# Reading an interface: a minibinder for a CopG-family protein

The starting design was a 75-residue minibinder, with one strand and three helices at its interface with a CopG-family ribbon-helix-helix protein from Nitrososphaeraceae.

Target: MTDDSKKTVTMTFRIEEGVMGKLRSESEKREVSLNTLVNQILKRFVEWDVYEPKIGMIPIARPIVHTLFENMEREEIIEMAQKVGKGVVHDIALFMKTRMDLSSFLSWLETRMKSSSIEFSHSENEGRHVFVMKHDLGYNWSLYHKTLLEQIFNEILNRRVDIVTSNTMLTLTVDE

Starting design: DFEDDFDFIPGEILEYILSRMSKEQLEKAFEKVDAEKEEVEEEMKKNPDEIIGEYYDDLEEVLEFIRKALREKFQ

Predicted structure:
Amino acid sequence: MTDDSKKTVTMTFRIEEGVMGKLRSESEKREVSLNTLVNQILKRFVEWDVYEPKIGMIPIARPIVHTLFENMEREEIIEMAQKVGKGVVHDIALFMKTRMDLSSFLSWLETRMKSSSIEFSHSENEGRHVFVMKHDLGYNWSLYHKTLLEQIFNEILNRRVDIVTSNTMLTLTVDE
Amino acid sequence: DFEDDFDFIPGEILEYILSRMSKEQLEKAFEKVDAEKEEVEEEMKKNPDEIIGEYYDDLEEVLEFIRKALREKFQ
Repeated sequence: MTDDSKKTVTMTFRIEEGVMGKLRSESEKREVSLNTLVNQILKRFVEWDVYEPKIGMIPIARPIVHTLFENMEREEIIEMAQKVGKGVVHDIALFMKTRMDLSSFLSWLETRMKSSSIEFSHSENEGRHVFVMKHDLGYNWSLYHKTLLEQIFNEILNRRVDIVTSNTMLTLTVDE
Repeated sequence: DFEDDFDFIPGEILEYILSRMSKEQLEKAFEKVDAEKEEVEEEMKKNPDEIIGEYYDDLEEVLEFIRKALREKFQ
């Protein structure tokens, strides 16, 4: 499913002193090395930020997102995910990844969740992959994502997926 | 401070959600987003910052979606 081998390159850049000072301060606050922080920033930039203005996604404060989703009935959430969400998410993921296979879509999903500061963790045991997404956006947000992801996995990726949801979590299980 | 507290929602989904809301719900949502924008505006006065300015613009964009939805309710 995922390739664990990683290649790195070393390059030297001249960076403005003030910017470097802020980066060093931030790395200390996060308790990560400067190298780790820079890699995180660059990865977010190439995987998300370069696409963000082109894909029509709107940044919205989390309490507002929570309210918007919780104001809808669950039946309306399911309908929205089916009529609009599946197609839009499919188009966005394909645009950003240029292909729509299991590994590319899961990579996209990780990027999308991390861009919203949603905890995204992955464990694997004998070809079974479990992804846990922890959030504070409410049950309807979980239901929306469960619905559209089930349809994308089944109808586009041709894969069985199990998704369990709560007010604060999606747990996605898929076999290689 | 504010940037880390976002989710990203496709504009089509935002439009769908807003289209299902009553006039009263849209007005309440507008007030909530506008209050957040006013809070950000006060922070900009204290600490001018490019990142805070971008957040202000993002909030104004959401308000425009709500205004559009309200206009469609009134014709």

The binder's strand paired with a target strand, its Asp7 and Ile9 making backbone hydrogen bonds to the target's Ile60 and Ile58. Binder Phe6 and Phe8 packed around target Pro59, while binder Asp7 formed a salt bridge with target Arg112. The first helix lay against the target's Leu68, Phe69, Met72, Met80 and Val84. The second touched target Ile64, and the third covered the target strand.

Every structure and binding outcome here was predicted by computer, not measured. Each mutant was built on, and compared with, the best design so far, called the template. Edited residues always belong to the binder.

## 1. Positions 13 and 33

With valine in place of Ile13 and aspartate in place of Val33, predicted affinity was far lower. The shorter side chain at 13 kept the target's Met80 and Tyr144 but no longer reached Val84. Val33 had packed against target Ile64, whereas aspartate found no stable partner. A charge is a poor match for such a greasy neighbor, though the two edits could not be judged separately.

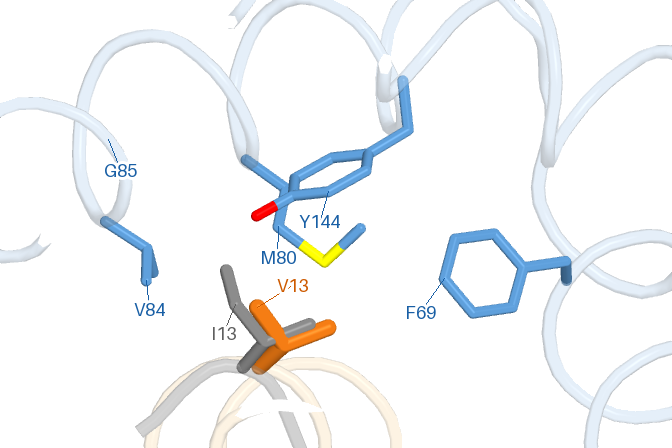
Valine (new, orange) in place of Ile13 (old, gray), with target residues in blue, including Met80, Val84 and Tyr144. Here and below, any dashes link polar atoms that lie close in one sampled model; the text goes by what most predictions agree on, which may be fewer bonds.

## 2. Positions 9, 17 and 21

Leucine in place of Ile9, methionine in place of Ile17 and phenylalanine in place of Met21 gave higher predicted affinity. Leu9 preserved the strand pairing and its packing on target Ile60 and Phe69, but gave up Val65. Met17 kept the same partners as isoleucine. Met21 had only grazed target Leu68 and Asn71, whereas the phenylalanine packed against both and against Met72. Binder Gln25 also gained a hydrogen bond to the backbone of target Asn71.

Fuller coverage of this patch by a broad ring was a plausible explanation, although no edit was tested alone. All three were carried forward in the new template.

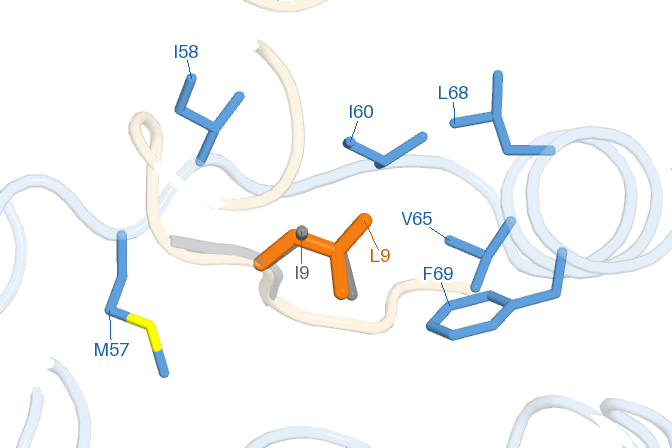
Leucine in place of Ile9, beside target Ile58, Ile60, Val65 and Phe69.

## 3. Positions 6, 16 and 59

This mutant had lysine in place of Phe6, phenylalanine in place of Tyr16 and asparagine in place of Leu59, and its predicted affinity was much lower. Phe6 had covered target Pro59, Ile60 and Ala61, but lysine held only Ile60. Phe16 retained the tyrosine's partners, and position 59 stayed marginal to the interface. Suspicion therefore fell on exchanging a flat ring for a flexible, charged chain at 6.

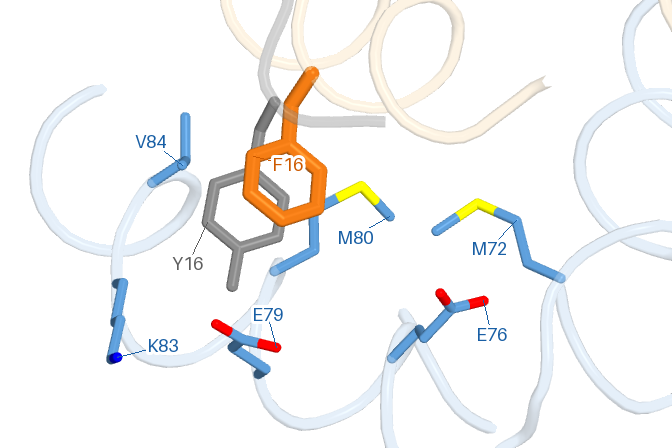
Phenylalanine in place of Tyr16, near target Met72, Met80 and Val84.

## 4. Positions 1, 3 and 4

Glutamine in place of Asp1, aspartate in place of Glu3 and lysine in place of Asp4 left predicted affinity about the same. Position 1 had no lasting contact either way, and position 3 merely brushed the target. Lys4 lost the aspartate's hydrogen bond to target Ser117, suggesting that this end of the binder contributed little. The template was kept.

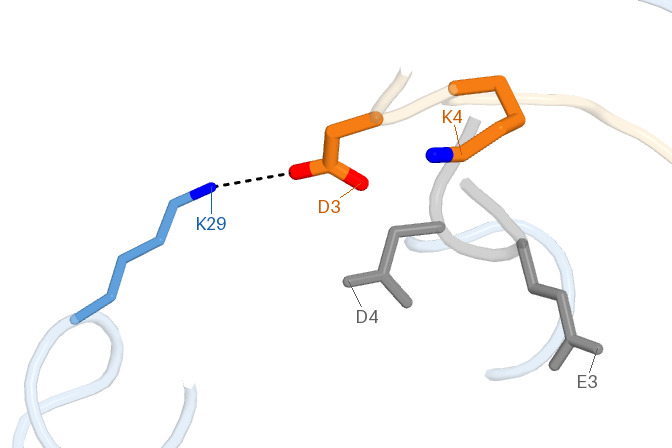
Aspartate in place of Glu3 and lysine in place of Asp4, with target Lys29 and the old binder overlaid on the new pose.

## 5. Positions 10 and 16

Predicted affinity was far lower with tyrosine in place of Pro10 and valine in place of Tyr16. The mutant could not be placed reliably on the target, so its contacts were unknown. Pro10 had sat against target Met57 and Val88 where the binder's strand became a helix, and Tyr16 had covered target Met72, Met80 and Val84. Losing proline's rigidity or tyrosine's reach might have been responsible.

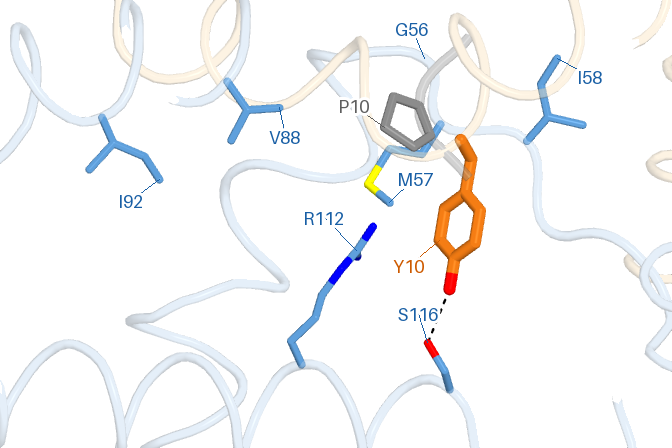
Tyrosine in place of Pro10, with target Met57, Val88 and Ile92.

## 6. Positions 6, 8 and 10

Aspartate in place of Phe6, tyrosine in place of Phe8 and leucine in place of Pro10 lowered predicted affinity. Asp6 still touched target Pro59 and Ile60, and traded packing on Ala61 for a hydrogen bond to its backbone. Tyr8 lost the phenylalanine's contacts with target Trp48 and Glu52, while Leu10 kept Met57 and Val88. The new hydrogen bond apparently did not make up for the other changes.

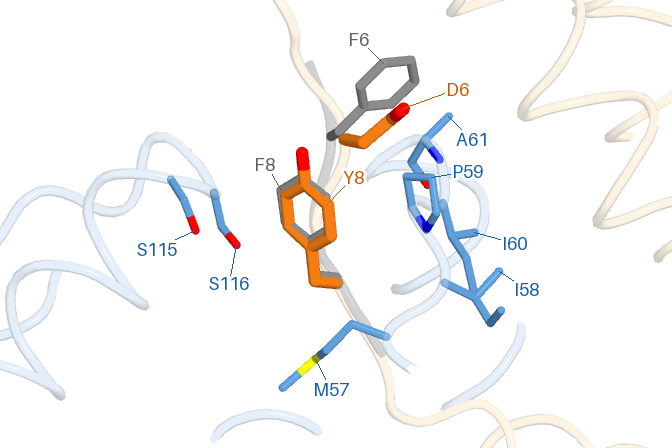
Tyrosine in place of Phe8 and aspartate in place of Phe6, along target Met57 to Ala61.

## 7. Positions 4, 12 and 17

The edits were asparagine in place of Asp4, glutamine in place of Glu12 and leucine in place of Met17, and predicted affinity was far lower. Met17 had spanned target Leu68, Phe69, Met72 and Met80, but leucine touched only Leu68. Gln12 left target Val88 for Val84, Gly87 and a hydrogen bond to Asp91, and Asn4 lost target Ser117.

The whole binder shifted, which made causes hard to assign. Since isoleucine had also reached across the site at 17, shape may have mattered more there than hydrophobicity alone.

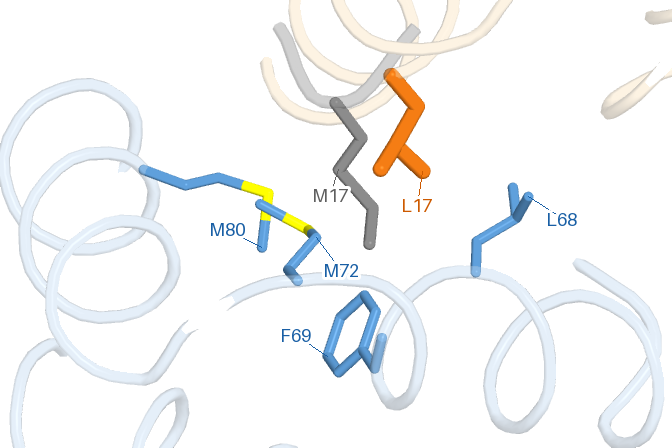
Leucine in place of Met17, with target Leu68, Phe69, Met72 and Met80.

## 8. Positions 5, 11 and 14

Much lower predicted affinity followed from glutamate in place of Asp5, alanine in place of Gly11 and alanine in place of Leu14. Positions 5 and 11 kept their backbone hydrogen bonds to target Arg62 and Gly56. Leu14 had packed on target Ile60, which alanine scarcely reached, probably leaving a gap. Further away, binder Gln25 lost its hold on target Asn71.

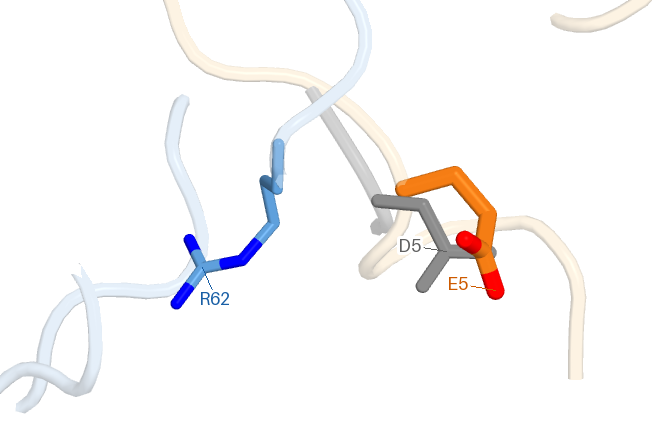
Glutamate in place of Asp5, next to target Arg62.

## 9. Positions 6, 16 and 55

Predicted affinity was essentially unchanged by tyrosine in place of Phe6, phenylalanine in place of Tyr16 and phenylalanine in place of Tyr55. Both new rings at 6 and 16 kept their predecessors' partners, and Phe16 added target Glu79. Phe55 lost the tyrosine's contact with target Ala61. The hydroxyl at 16 thus seemed dispensable, making its removal an unlikely cause of the drop in mutant 3. The template stayed as it was.

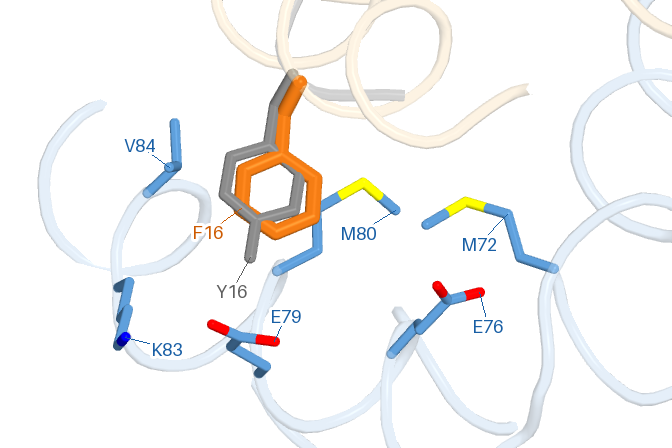
Phenylalanine in place of Tyr16, near target Met72, Glu79, Met80 and Val84.

## 10. Positions 8 and 14

With lysine in place of Phe8 and isoleucine in place of Leu14, the mutant had lower predicted affinity. Lys8 formed a salt bridge with target Glu52 but lost the ring's packing on Trp48 and Ser115. Ile14 kept target Ile60 and added Ile58. The likelier cost lay at 8, where an ion pair may have been a poor trade for a buried aromatic surface.

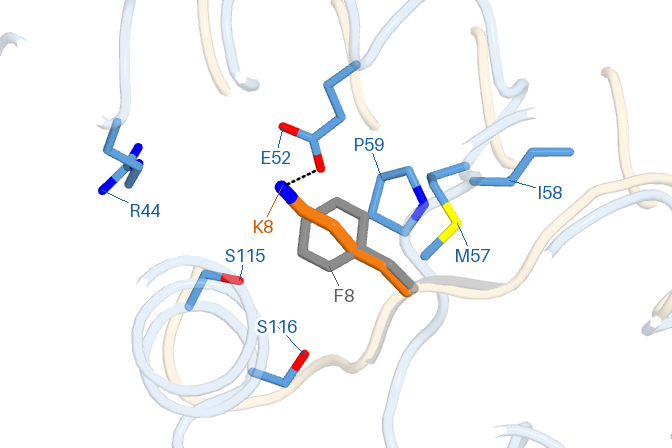
Lysine in place of Phe8, with target Glu52, Met57, Pro59 and Ser115.

## 11. Positions 5, 9 and 21

Asparagine in place of Asp5, glutamate in place of Leu9 and leucine in place of Phe21 made predicted affinity far lower. Asn5 kept its backbone bond. Glu9 exchanged packing on target Ile60 and Phe69 for a salt bridge to Arg112 and hydrogen bonds to Trp141 and His145. Such bonds often fail to repay the cost of stripping water from a charge. Leu21, like the original methionine, only skimmed target Leu68 and Asn71, so either loss of packing could have mattered.

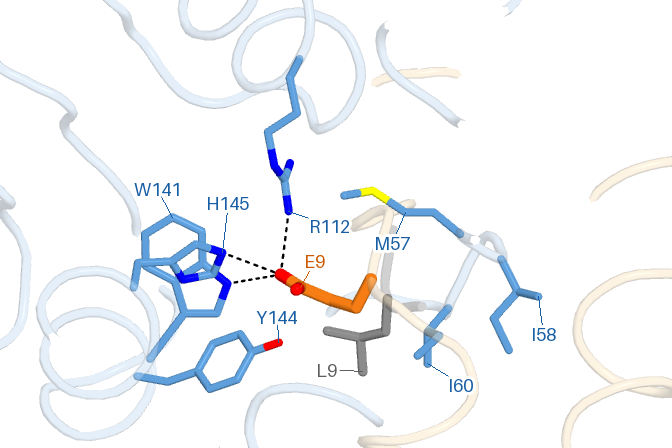
Glutamate in place of Leu9, among target Ile60, Arg112, Trp141 and His145.

## 12. Positions 58 and 59

Alanine in place of Asp58 and asparagine in place of Leu59 produced higher predicted affinity. Ala58 packed on target Pro59, as aspartate had, and Asn59 lost the leucine's faint contact with target Ile64. The contacts did not explain the gain, though alanine favors helices and would spare a charge from lying against proline. Both edits passed into the new template. Asn59 had also appeared in mutant 3, which further implicated the lysine there.

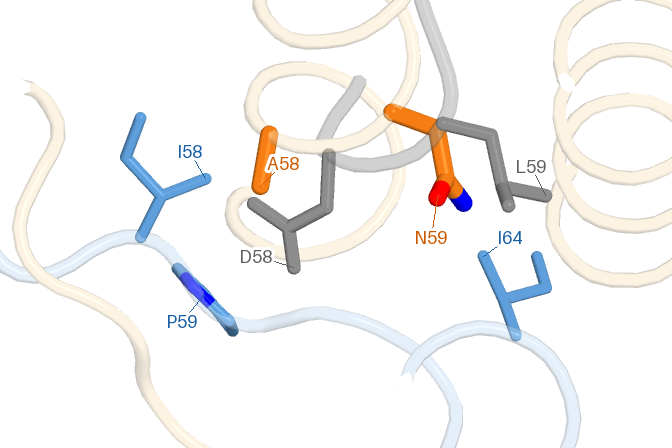
Alanine in place of Asp58 and asparagine in place of Leu59, with target Ile58, Pro59 and Ile64.

## 13. Positions 13 and 54

Glutamate in place of Ile13 and lysine in place of Glu54 made no appreciable difference to predicted affinity. Glu13 lost target Met80 and Val84 but hydrogen-bonded to Tyr144. Glu54 had sat near the like charge of target Glu52, and lysine turned that repulsion into a salt bridge. A loss and a gain may have canceled, or both edits may have been neutral. Neither was kept.

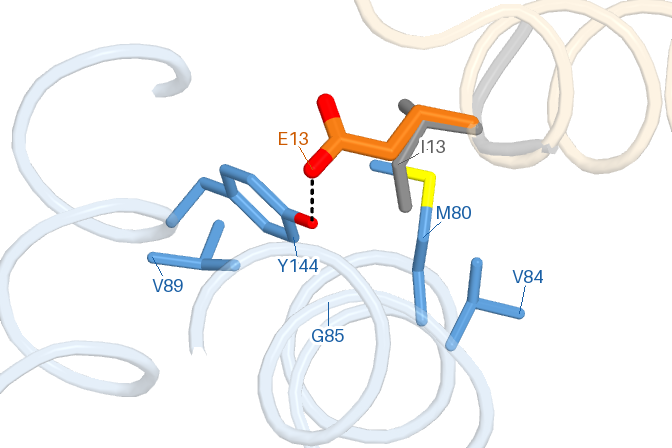
Glutamate in place of Ile13, near target Met80, Val84 and Tyr144.

## 14. Positions 6 and 8

Predicted affinity was far lower for arginine in place of Phe6 with tyrosine in place of Phe8. Like lysine before it, Arg6 kept only target Ile60. Tyr8 this time retained the phenylalanine's packing and added hydrogen bonds to target Arg44 and Ser116. That pointed toward position 6, although tyrosine at 8 was never tested alone.

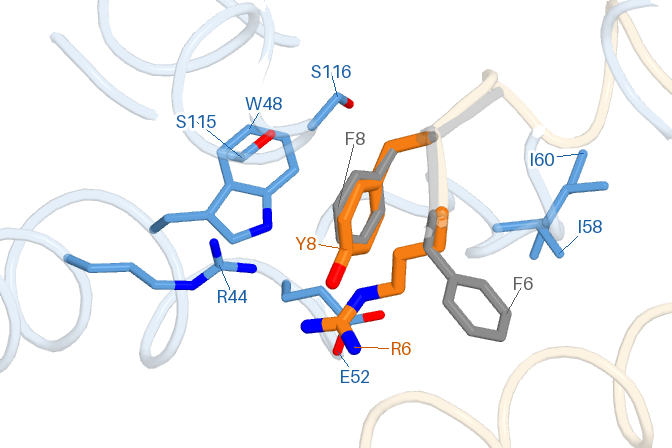
Tyrosine in place of Phe8 and arginine in place of Phe6, with target Arg44, Trp48, Glu52 and Ile60.

## 15. Positions 5, 6 and 61

Glycine in place of Asp5, tyrosine in place of Phe6 and glutamine in place of Glu61 left predicted affinity much lower. Gly5 kept the backbone bond to target Arg62, Tyr6 lost target Ala61, and Gln61 lost the glutamate's packing on target Ile58. Tyrosine at 6 had been tolerated in mutant 9, so the other edits were likelier causes. Every replacement of Asp5 had come in a mutant with far lower predicted affinity, hinting that its side chain mattered in a way the contacts did not reveal.

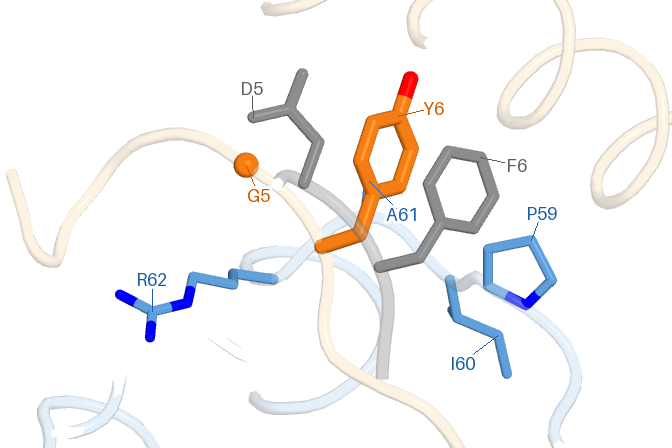
Tyrosine in place of Phe6 and glycine in place of Asp5, along target Pro59 to Arg62.

## The best design and what the target wants

Mutant 12 was the best design overall, with a confidently modelled interface and higher predicted affinity than the start. It carried Leu9, Met17, Phe21, Ala58 and Asn59.

Final design: DFEDDFDFLPGEILEYMLSRFSKEQLEKAFEKVDAEKEEVEEEMKKNPDEIIGEYYDANEEVLEFIRKALREKFQ

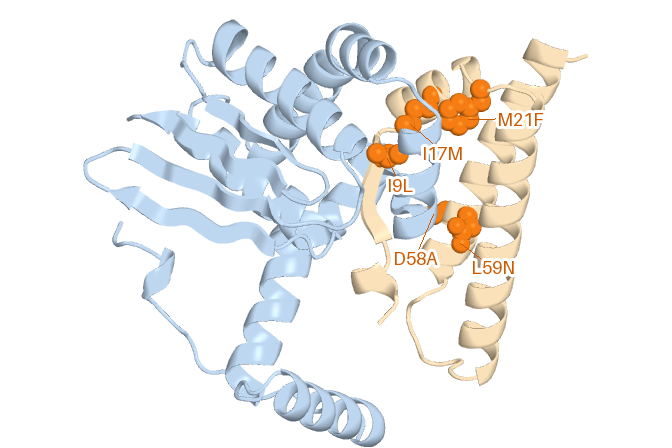
The whole final complex, with the target in pale blue, the binder in pale orange and side chains that differ from the start as orange spheres.

The predictions favored a binder strand paired with target Ile58 and Ile60 and surrounded by nonpolar packing. On the binder, that meant an aromatic ring at 6, phenylalanine at 8, a branched hydrophobic residue at 9 and proline at 10. Binder Asp7, which bridged to target Arg112, was never varied.

Along the binder's first helix and the following loop, they favored leucine at 14, an aromatic ring at 16, methionine at 17 and phenylalanine at 21, covering target Ile60, Leu68, Phe69, Met72 and Met80. Alanine at 58 with asparagine at 59 was also preferred, while positions 1, 3 and 4 appeared permissive.

The predictions argued against charges at binder positions 6, 8, 9 and 33, small side chains at 14 and 16, and replacing Asp5. Because edits always came in groups, these were inferences, but new polar bonds repeatedly failed to raise predicted affinity when hydrophobic packing was lost alongside them.